Designing a minibinder for a bacterial DUF4231 protein

The target, a bacterial DUF4231 domain-containing protein, offers a helical surface rich in alanine, serine and threonine, with larger and charged residues toward its ends. A binder must cover these short side chains while satisfying the hydroxyl groups it buries. All structures and outcomes here are computed predictions, not measurements.

Target sequence: MTEEEKAFLESEINRQYQWYNRGSKLWSAVHHWSLAISALLSALATLVLKSEWIKTFVVTYRDDVAAGLAAAATLVTTLAASGGFGRKWQANRRSRGRMDQVKIDFSNPEADPQKIRENLKNIIKQHDDSIIGSTPE

Starting binder, 63 residues forming two helices joined by a loop: SLKKVVIKDLKKQIILLKKALDYDDDDNSEFIKKVIKIKQDLKKDLKEELEKEKKKKKKSKKN

Predicted complex (target, then binder):
């Protein structure tokens, strides 16, 4: 393995790793915050329906507010489940893990550069297949 | 009643979240399970409120 080839592969491995690491963080945040918001909206809807003091104070708007909160919670939950936010998180996390394996293989002084290149190509393809399959429109 | 509609919506959301567990790792599964538990507890609270309303109506009719 030439010094030029080693530098190229190291750069590409690091770039792919950072890409998947950033994607893992992004979809983790989207996934967790969407579900946290869904739980909050459901809790607010329940509290509105449960509160006796709201019945006394603002009867006219209580049912509309509770219905709106419940509908919003259902919509957010449906988007999170259908949008595959958790699945996209897992795809990036798995691709990052596969890149860790490639880093270990690359650290071997006798590593075959053609095998490293093939593994990189396979990881990119497997990742793209995971993402494309999660967002059909 | 509207409480029954919200209970139905919570049940639907719980089913969707349980399906999502099939695709996620241990950390994500832990968070999803916490959200499921919260929604199950909210559903239970609304069912208890419906029971209180039934008892209140029955007591009011008796008077």
């Amino acid at each position: 393995m030439t010094e030029e080839e080693k530098a190229f592969l190291e750069s590409e491995i690091n770039r792919q790793y950072q890409w998947y690491n950033r994607g893992s963080k992004l979809w983790s945040a989207v996934h967790h915050w969407s579900l946290a918001i869904s739980a909050l909206l459901s809790a607010l809807a329940t509290l509105v329906l449960k509160s006796e003091w709201i019945k006394t104070f603002v009867v006219t708007y209580r049912d509309d507010v509770a219905a709106g909160l419940a509908a919003a919670a259902t919509l957010v939950t449906t988007l999170a489940a259908s949008g595959g936010f958790g699945r996209k998180w897992q795809a990036n996390r798995r691709s990052r893990g596969r890149m860790d394996q490639v880093k270990i293989d690359f650290s071997n002084p006798e590593a075959d550069p053609q095998k490293i290149r093939e593994n990189l190509k396979n990881i990119i393809k497997q990742h793209d297949d995971s993402i494309i399959g999660s967002t059909p429109e | 009643s509207l409480k029954k509609v919200v209970i139905k919506d919570l049940k639907k959301q719980i089913i969707l979240l349980k399906k999502a567990l099939d695709y996620d790792d241990d950390d994500n599964s832990e968070f999803i399970k916490k959200v499921i538990k919260i929604k199950q507890d909210l559903k239970k609270d609304l069912k208890e409120e419906l029971e209180k309303e039934k008892k209140k109506k029955k007591k009011s009719k008796k008077n």

Each candidate mutates the baseline, the best binder so far, and is compared with it.

What is the expected binding outcome of glutamine 13 to asparagine with valine 35 to glutamate?

Prediction: Probably much diminished binding, so the baseline stays. The binder's Gln13, in the first helix, hydrogen-bonds to the target's Ser42, Thr74 and Thr77, while Val35 grazes the target's Leu35 and Ala39. The candidate has no reliable bound arrangement. Asparagine may be too short, or glutamate unwelcome beside nonpolar residues.

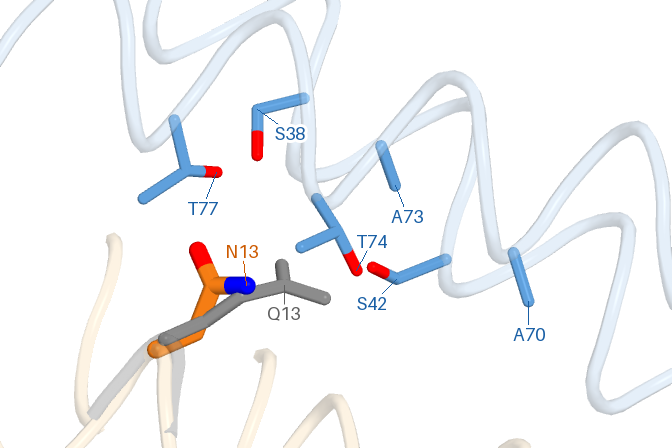
Glutamine 13 to asparagine, overlaid on the baseline pose near target Ser42, Thr74 and Thr77, with the old side chain gray, the new orange and target residues blue. The close-ups each come from a single predicted structure, whose polar contacts are dashed; the text follows the consensus of the predictions, so the two can differ.

If glutamine 13 to leucine and lysine 56 to arginine went into the binder, would the complex be more or less stable?

Prediction: Far less stable, and both are dropped. No convincing complex emerges. The binder's Lys56 hardly reaches the target's Glu52 and arginine keeps its charge, so suspicion falls on leucine, which cannot replace glutamine's hydrogen bonds.

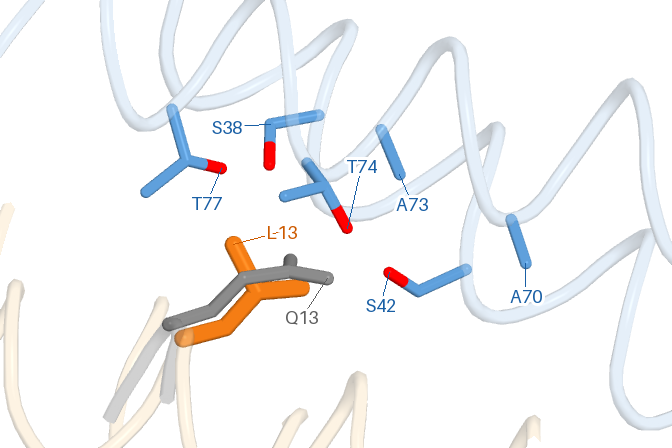
Glutamine 13 to leucine, overlaid on the baseline pose near target Ser42, Thr74 and Thr77.

Could leucine 10 to phenylalanine with aspartate 27 to serine cost the binder some of its grip?

Prediction: No, the grip tightens, and this becomes the baseline. Leu10 only brushes the target's Ser42 and Thr46, whereas Phe10 rests against Ser42. Ser27 gives up a salt bridge to the target's Arg93, and the binder's Gln13 loses its bond to Thr77. The larger ring may fill spare room, though either mutation could be responsible.

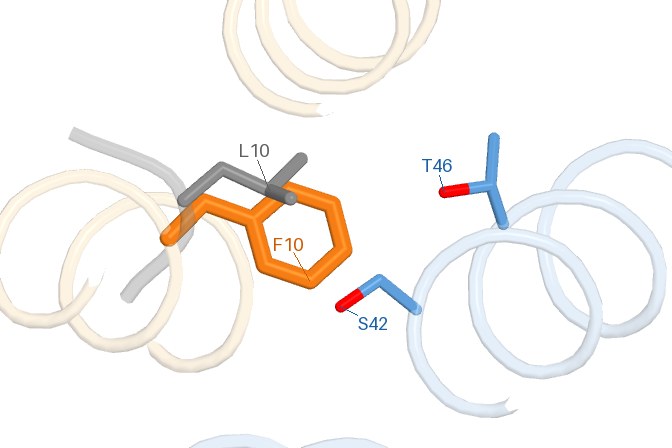
Leucine 10 to phenylalanine, beside target Ser42 and Thr46.

Does glutamine 13 to lysine with serine 27 to aspartate undermine what the baseline does well?

Prediction: Yes, severely, and the baseline stands. The model cannot place this candidate with confidence. Asp27 is tolerated in the starting binder, so lysine is the likelier problem: it would bury a charge and, unlike glutamine, cannot accept a hydrogen bond.

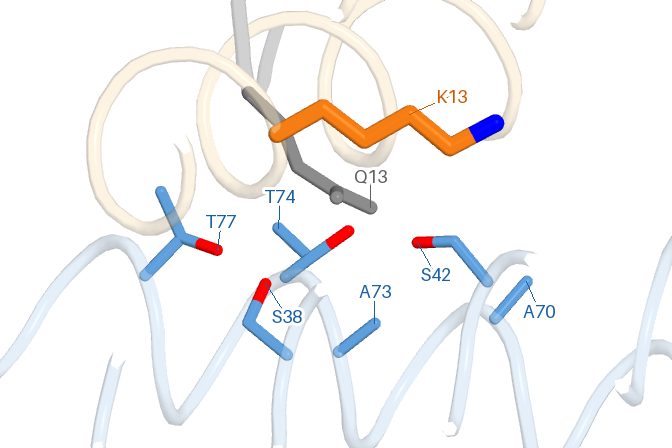
Glutamine 13 to lysine, overlaid on the baseline pose near target Ser42, Thr74 and Thr77.

How do leucine 17 to methionine and phenylalanine 31 to histidine affect binding?

Prediction: Very unfavourably, and neither is kept. The binder's Leu17 lies against the target's Leu35 and Thr77, and Phe31 against the target's His32 and Leu35. The candidate's placement is uncertain, perhaps because a more flexible chain and a more polar ring weaken this hydrophobic cluster.

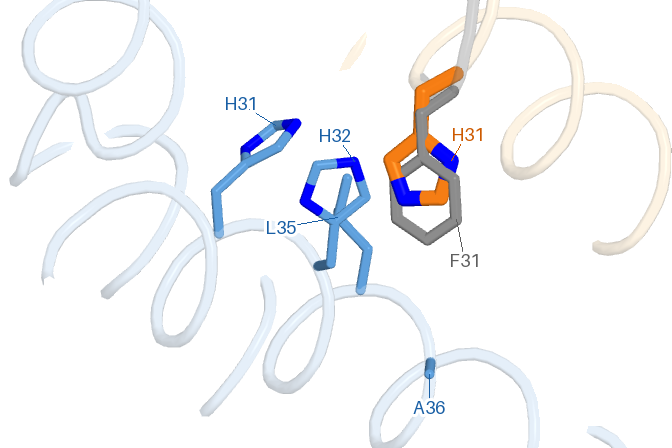
Phenylalanine 31 to histidine, beside target His32, Leu35 and Ala36.

What is the expected binding outcome of glutamine 13 to methionine with lysine 39 to arginine?

Prediction: Probably much weaker binding, leaving the baseline unchanged. The binder's Gln13 and Lys39 both hydrogen-bond to the target's Ser42, and Lys39 also bonds to Ser38. No dependable complex is found. Methionine lacks the amide and arginine is bulkier, so either could upset this network.

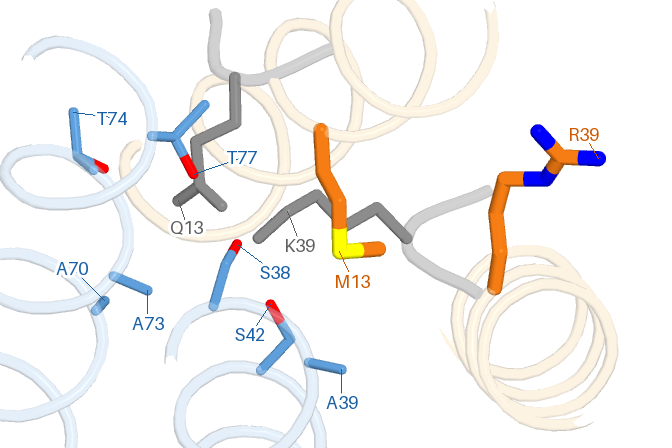
Glutamine 13 to methionine and lysine 39 to arginine, near target Ser38, Ser42 and Thr74.

With lysine 3 to asparagine and leucine 42 to proline, would the complex be more or less stable?

Prediction: Much less stable, so both are discarded. The binder's Lys3 leans on the target's Leu49, and Leu42 covers the target's Ser42, Ala43 and Thr46. The candidate finds no clear docking position, plausibly because proline disrupts the second helix.

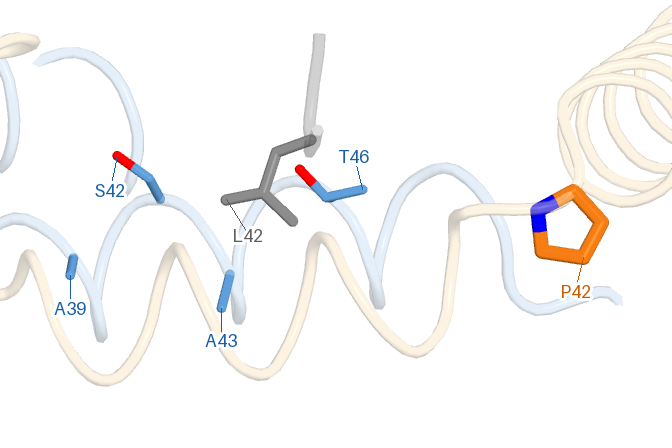
Leucine 42 to proline, overlaid on the baseline pose near target Ser42, Ala43 and Thr46.

Could glutamine 13 to valine with glutamate 49 to aspartate loosen the grip?

Prediction: Yes, drastically, and the baseline remains. No trustworthy pose results. Valine is short and nonpolar, probably leaving the target's Ser42 and Thr74 without their partner, while aspartate may fall short of the target's Lys50, which the binder's Glu49 touches.

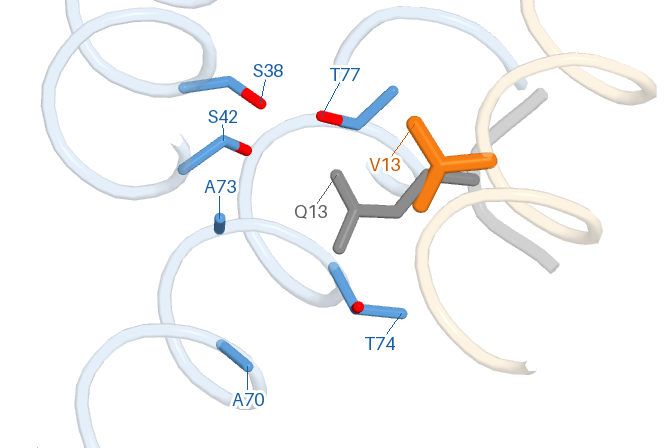
Glutamine 13 to valine, near target Ser42, Thr74 and Thr77.

Does aspartate 24 to tryptophan with leucine 42 to tyrosine undermine the baseline's binding?

Prediction: Yes, badly, and neither goes forward. The binder's Asp24, in the loop, skims the target's Gly86 and Arg87, while Leu42 sits against a target helix. The candidate's position is unresolved, and either large ring could be crowding the interface.

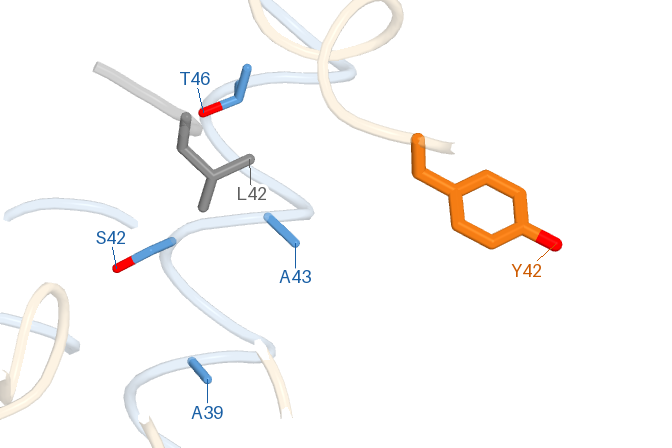
Leucine 42 to tyrosine, overlaid on the baseline pose near target Ser42, Ala43 and Thr46.

What effect does aspartate 24 to threonine have on binding?

Prediction: A favourable one, making this the baseline. Thr24 itself only grazes the target's Gln90, but the binder's Asp25 gains packing and a backbone hydrogen bond with Gln90, and Asn28 bonds to the target's Arg93. The benefit seems indirect, perhaps through a better-seated loop.

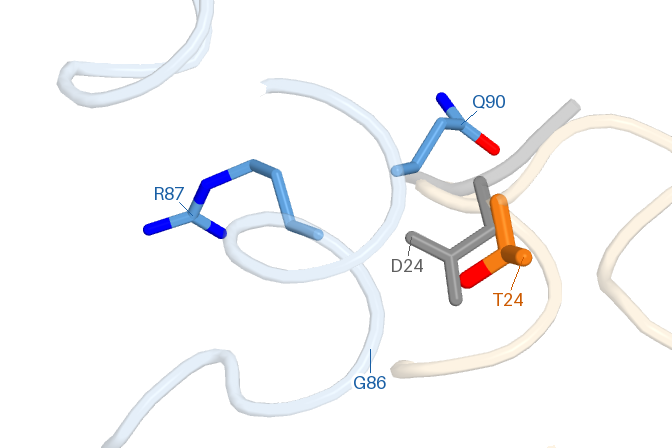
Aspartate 24 to threonine, beside target Gly86, Arg87 and Gln90.

What is the expected binding outcome of leucine 2 to isoleucine with lysine 3 to tyrosine?

Prediction: Probably improved binding, and both join the baseline. Ile2 keeps leucine's contacts with the target's Leu49 and Asp63 and adds Ala67. Tyr3 lies on Leu49 as lysine does, but also hydrogen-bonds to its backbone. Further along, the binder's Asp9 and Gln13 engage the target's Ala70, suggesting that the pair settles the first helix.

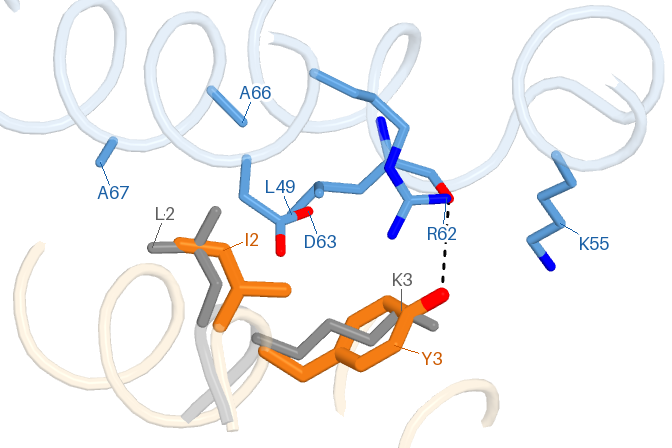
Leucine 2 to isoleucine and lysine 3 to tyrosine, near target Leu49, Asp63 and Ala67.

If leucine 42 to asparagine went into the binder, would the complex be more or less stable?

Prediction: About equally stable, so leucine stays. Asn42 keeps contact with the target's Thr46 and trades packing on Ser42 and Ala43 for a hydrogen bond to Ser42. The binder's Gln13 loses its own bond to that serine, so gains and losses may cancel.

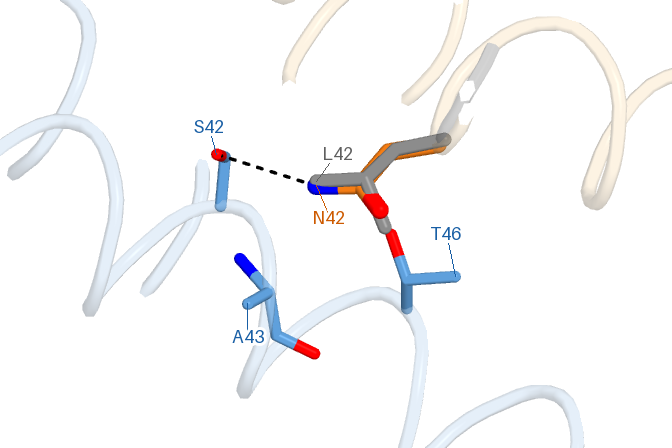
Leucine 42 to asparagine, beside target Ser42, Ala43 and Thr46.

Could aspartate 25 to valine with lysine 39 to asparagine cost the binder some grip?

Prediction: Yes, a great deal, and both are set aside. No credible complex forms in the model. Valine cannot make the salt bridge between the binder's Asp25 and the target's Arg94, and asparagine probably lacks lysine's reach to the target's Ser38 and Ser42.

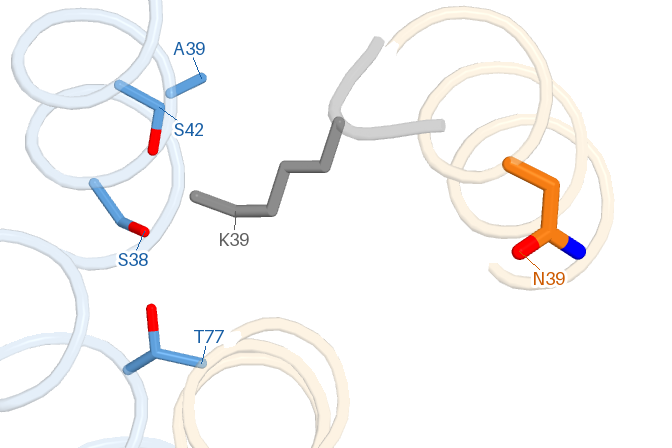
Lysine 39 to asparagine, overlaid on the baseline pose near target Ser38 and Ser42.

Does alanine 20 to lysine with tyrosine 23 to glutamate undermine the baseline's binding?

Prediction: Yes, it does, and neither is kept. Lys20 reaches the target's Ala81, where alanine makes no lasting contact, but Glu23 loses tyrosine's light touch on the target's Gln90. The binder's Asp25 also lets go of Gln90. Placing lysine near the target's Arg87 may add repulsion.

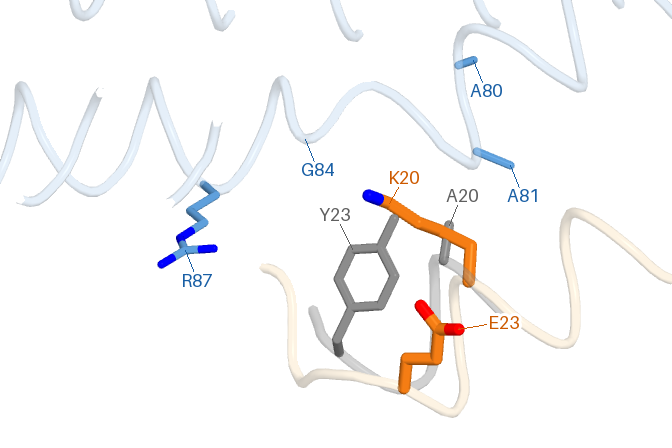
Alanine 20 to lysine and tyrosine 23 to glutamate, near target Ala81 and Arg87.

How do alanine 20 to glutamate and threonine 24 to methionine affect binding?

Prediction: Favourably, giving a new baseline. Glu20 touches the target's Ala81 and forms a salt bridge with Arg87. Met24 lies against the target's Gly86 and Trp89, which threonine does not engage. Elsewhere, the binder's Asp9 bonds to the target's Thr74. Complementary charge and added nonpolar contact may both help.

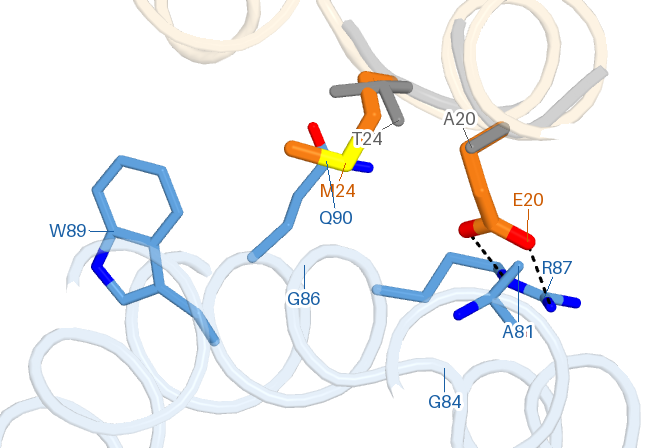
Alanine 20 to glutamate and threonine 24 to methionine, near target Ala81, Arg87 and Trp89.

What is the expected binding outcome of methionine 24 to aspartate with lysine 39 to arginine?

Prediction: Probably diminished binding, so the baseline holds. Asp24 loses methionine's packing, and the binder's Tyr23 and Asp25 lose backbone bonds to the target's Gln90. Arg39 still bonds to the target's Ser38 side chain, but not to its backbone or Ser42. Since arginine permits a bound pose here, methionine 13 looks the likelier cause of their earlier joint collapse.

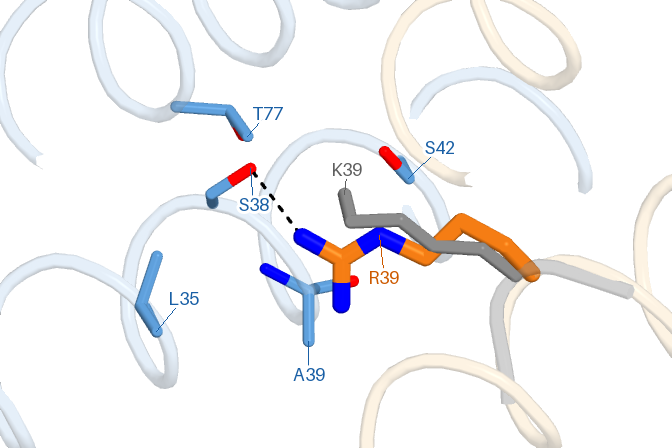
Lysine 39 to arginine, beside target Ser38, Ala39 and Ser42.

With phenylalanine 10 to leucine and leucine 17 to isoleucine, would the complex be more or less stable?

Prediction: Less stable, and both are dropped. Ile17 preserves contact with the target's Leu35 and Thr77, but Leu10 only brushes Ser42. The binder's Asp9 and Gln13 lose bonds to the target's Thr74 and Ala70, respectively. This fits a useful role for the ring, without clearing isoleucine.

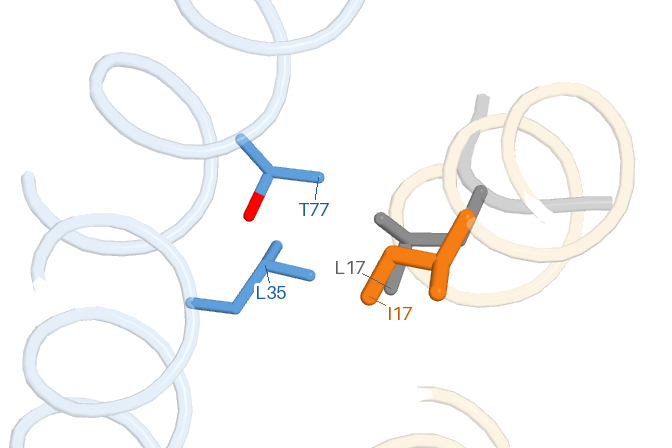
Leucine 17 to isoleucine, beside target Leu35 and Thr77.

Could glutamine 13 to isoleucine with leucine 46 to arginine loosen the grip?

Prediction: Yes, sharply, and the baseline is retained. The candidate cannot be reliably positioned. Isoleucine removes the central amide, and arginine brings a charge to where the binder's Leu46 nestles against the target's Thr46 and Leu49. Either could account for the loss.

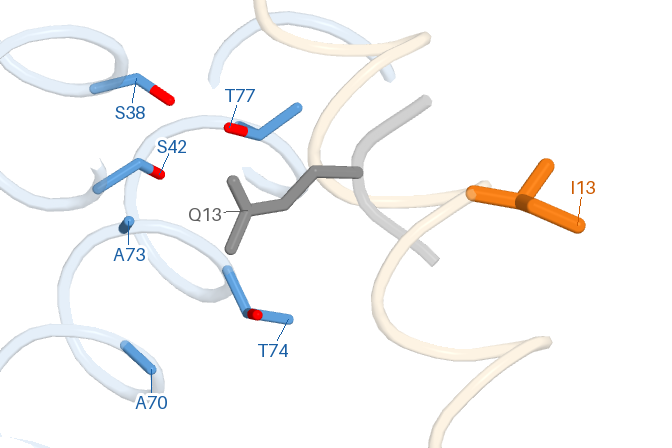
Glutamine 13 to isoleucine, overlaid on the baseline pose near target Ser42, Ala70 and Thr74.

Does aspartate 9 to leucine undermine what the baseline does well?

Prediction: No, it keeps pace, though aspartate stays. Both residues touch the target's Ala70, and Leu9 replaces the hydrogen bond to Thr74 with packing, apparently an even exchange.

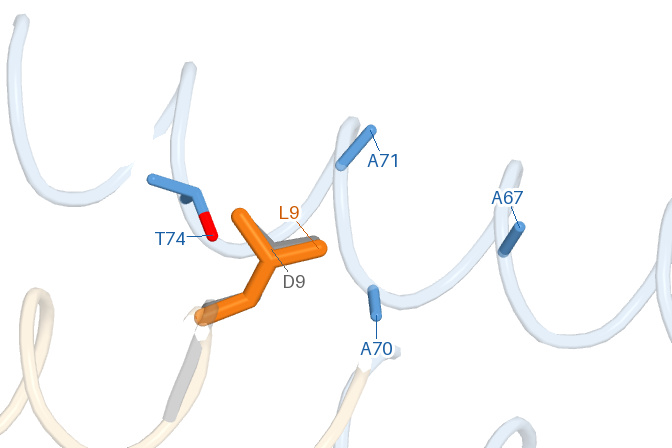
Aspartate 9 to leucine, beside target Ala70 and Thr74.

The best design overall carries Ile2, Tyr3, Phe10, Glu20, Met24 and Ser27. Its interface is confidently modelled, and it is predicted to bind far better than the starting binder.

Final sequence: SIYKVVIKDFKKQIILLKKELDYMDDSNSEFIKKVIKIKQDLKKDLKEELEKEKKKKKKSKKN

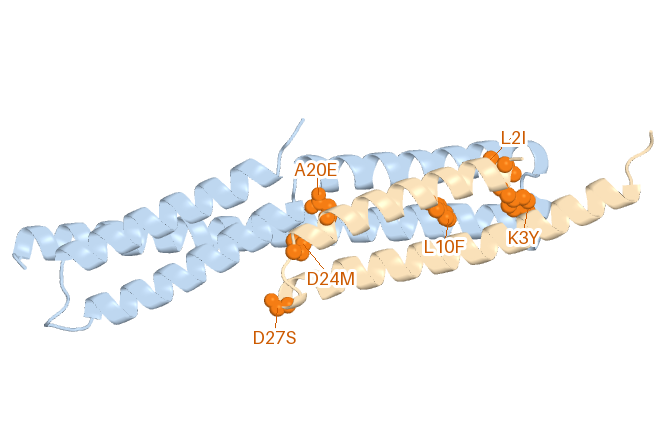
The final complex, with the target pale blue, the binder pale orange and side chains that differ from the start as orange spheres.

What does this target want from a binder?

The predictions favour a polar centre surrounded by close packing. The binder's Gln13 bonds to the target's Ser42, Thr74 and Ala70 backbone, while Lys39 serves the target's Ser38 and Ser42. Every candidate replacing either fares worse, though always with a second mutation present. Around them, the binder's Phe10, Leu17, Phe31 and Leu46 supply nonpolar surface, and Ile2 with Tyr3 covers the target's Leu49. Near the loop, the models favour acidic residues at binder positions 20 and 25, facing the target's Arg87 and Arg94, and methionine at 24 against its Trp89.

Binder position 9 accepts aspartate or leucine, and 42 accepts leucine or asparagine. On these predictions, avoid shortening, charging or removing the amide at 13, proline or a large ring at 42, aspartate at 24, and positive charge at 20 or 46, remembering that most of these warnings come from paired mutations.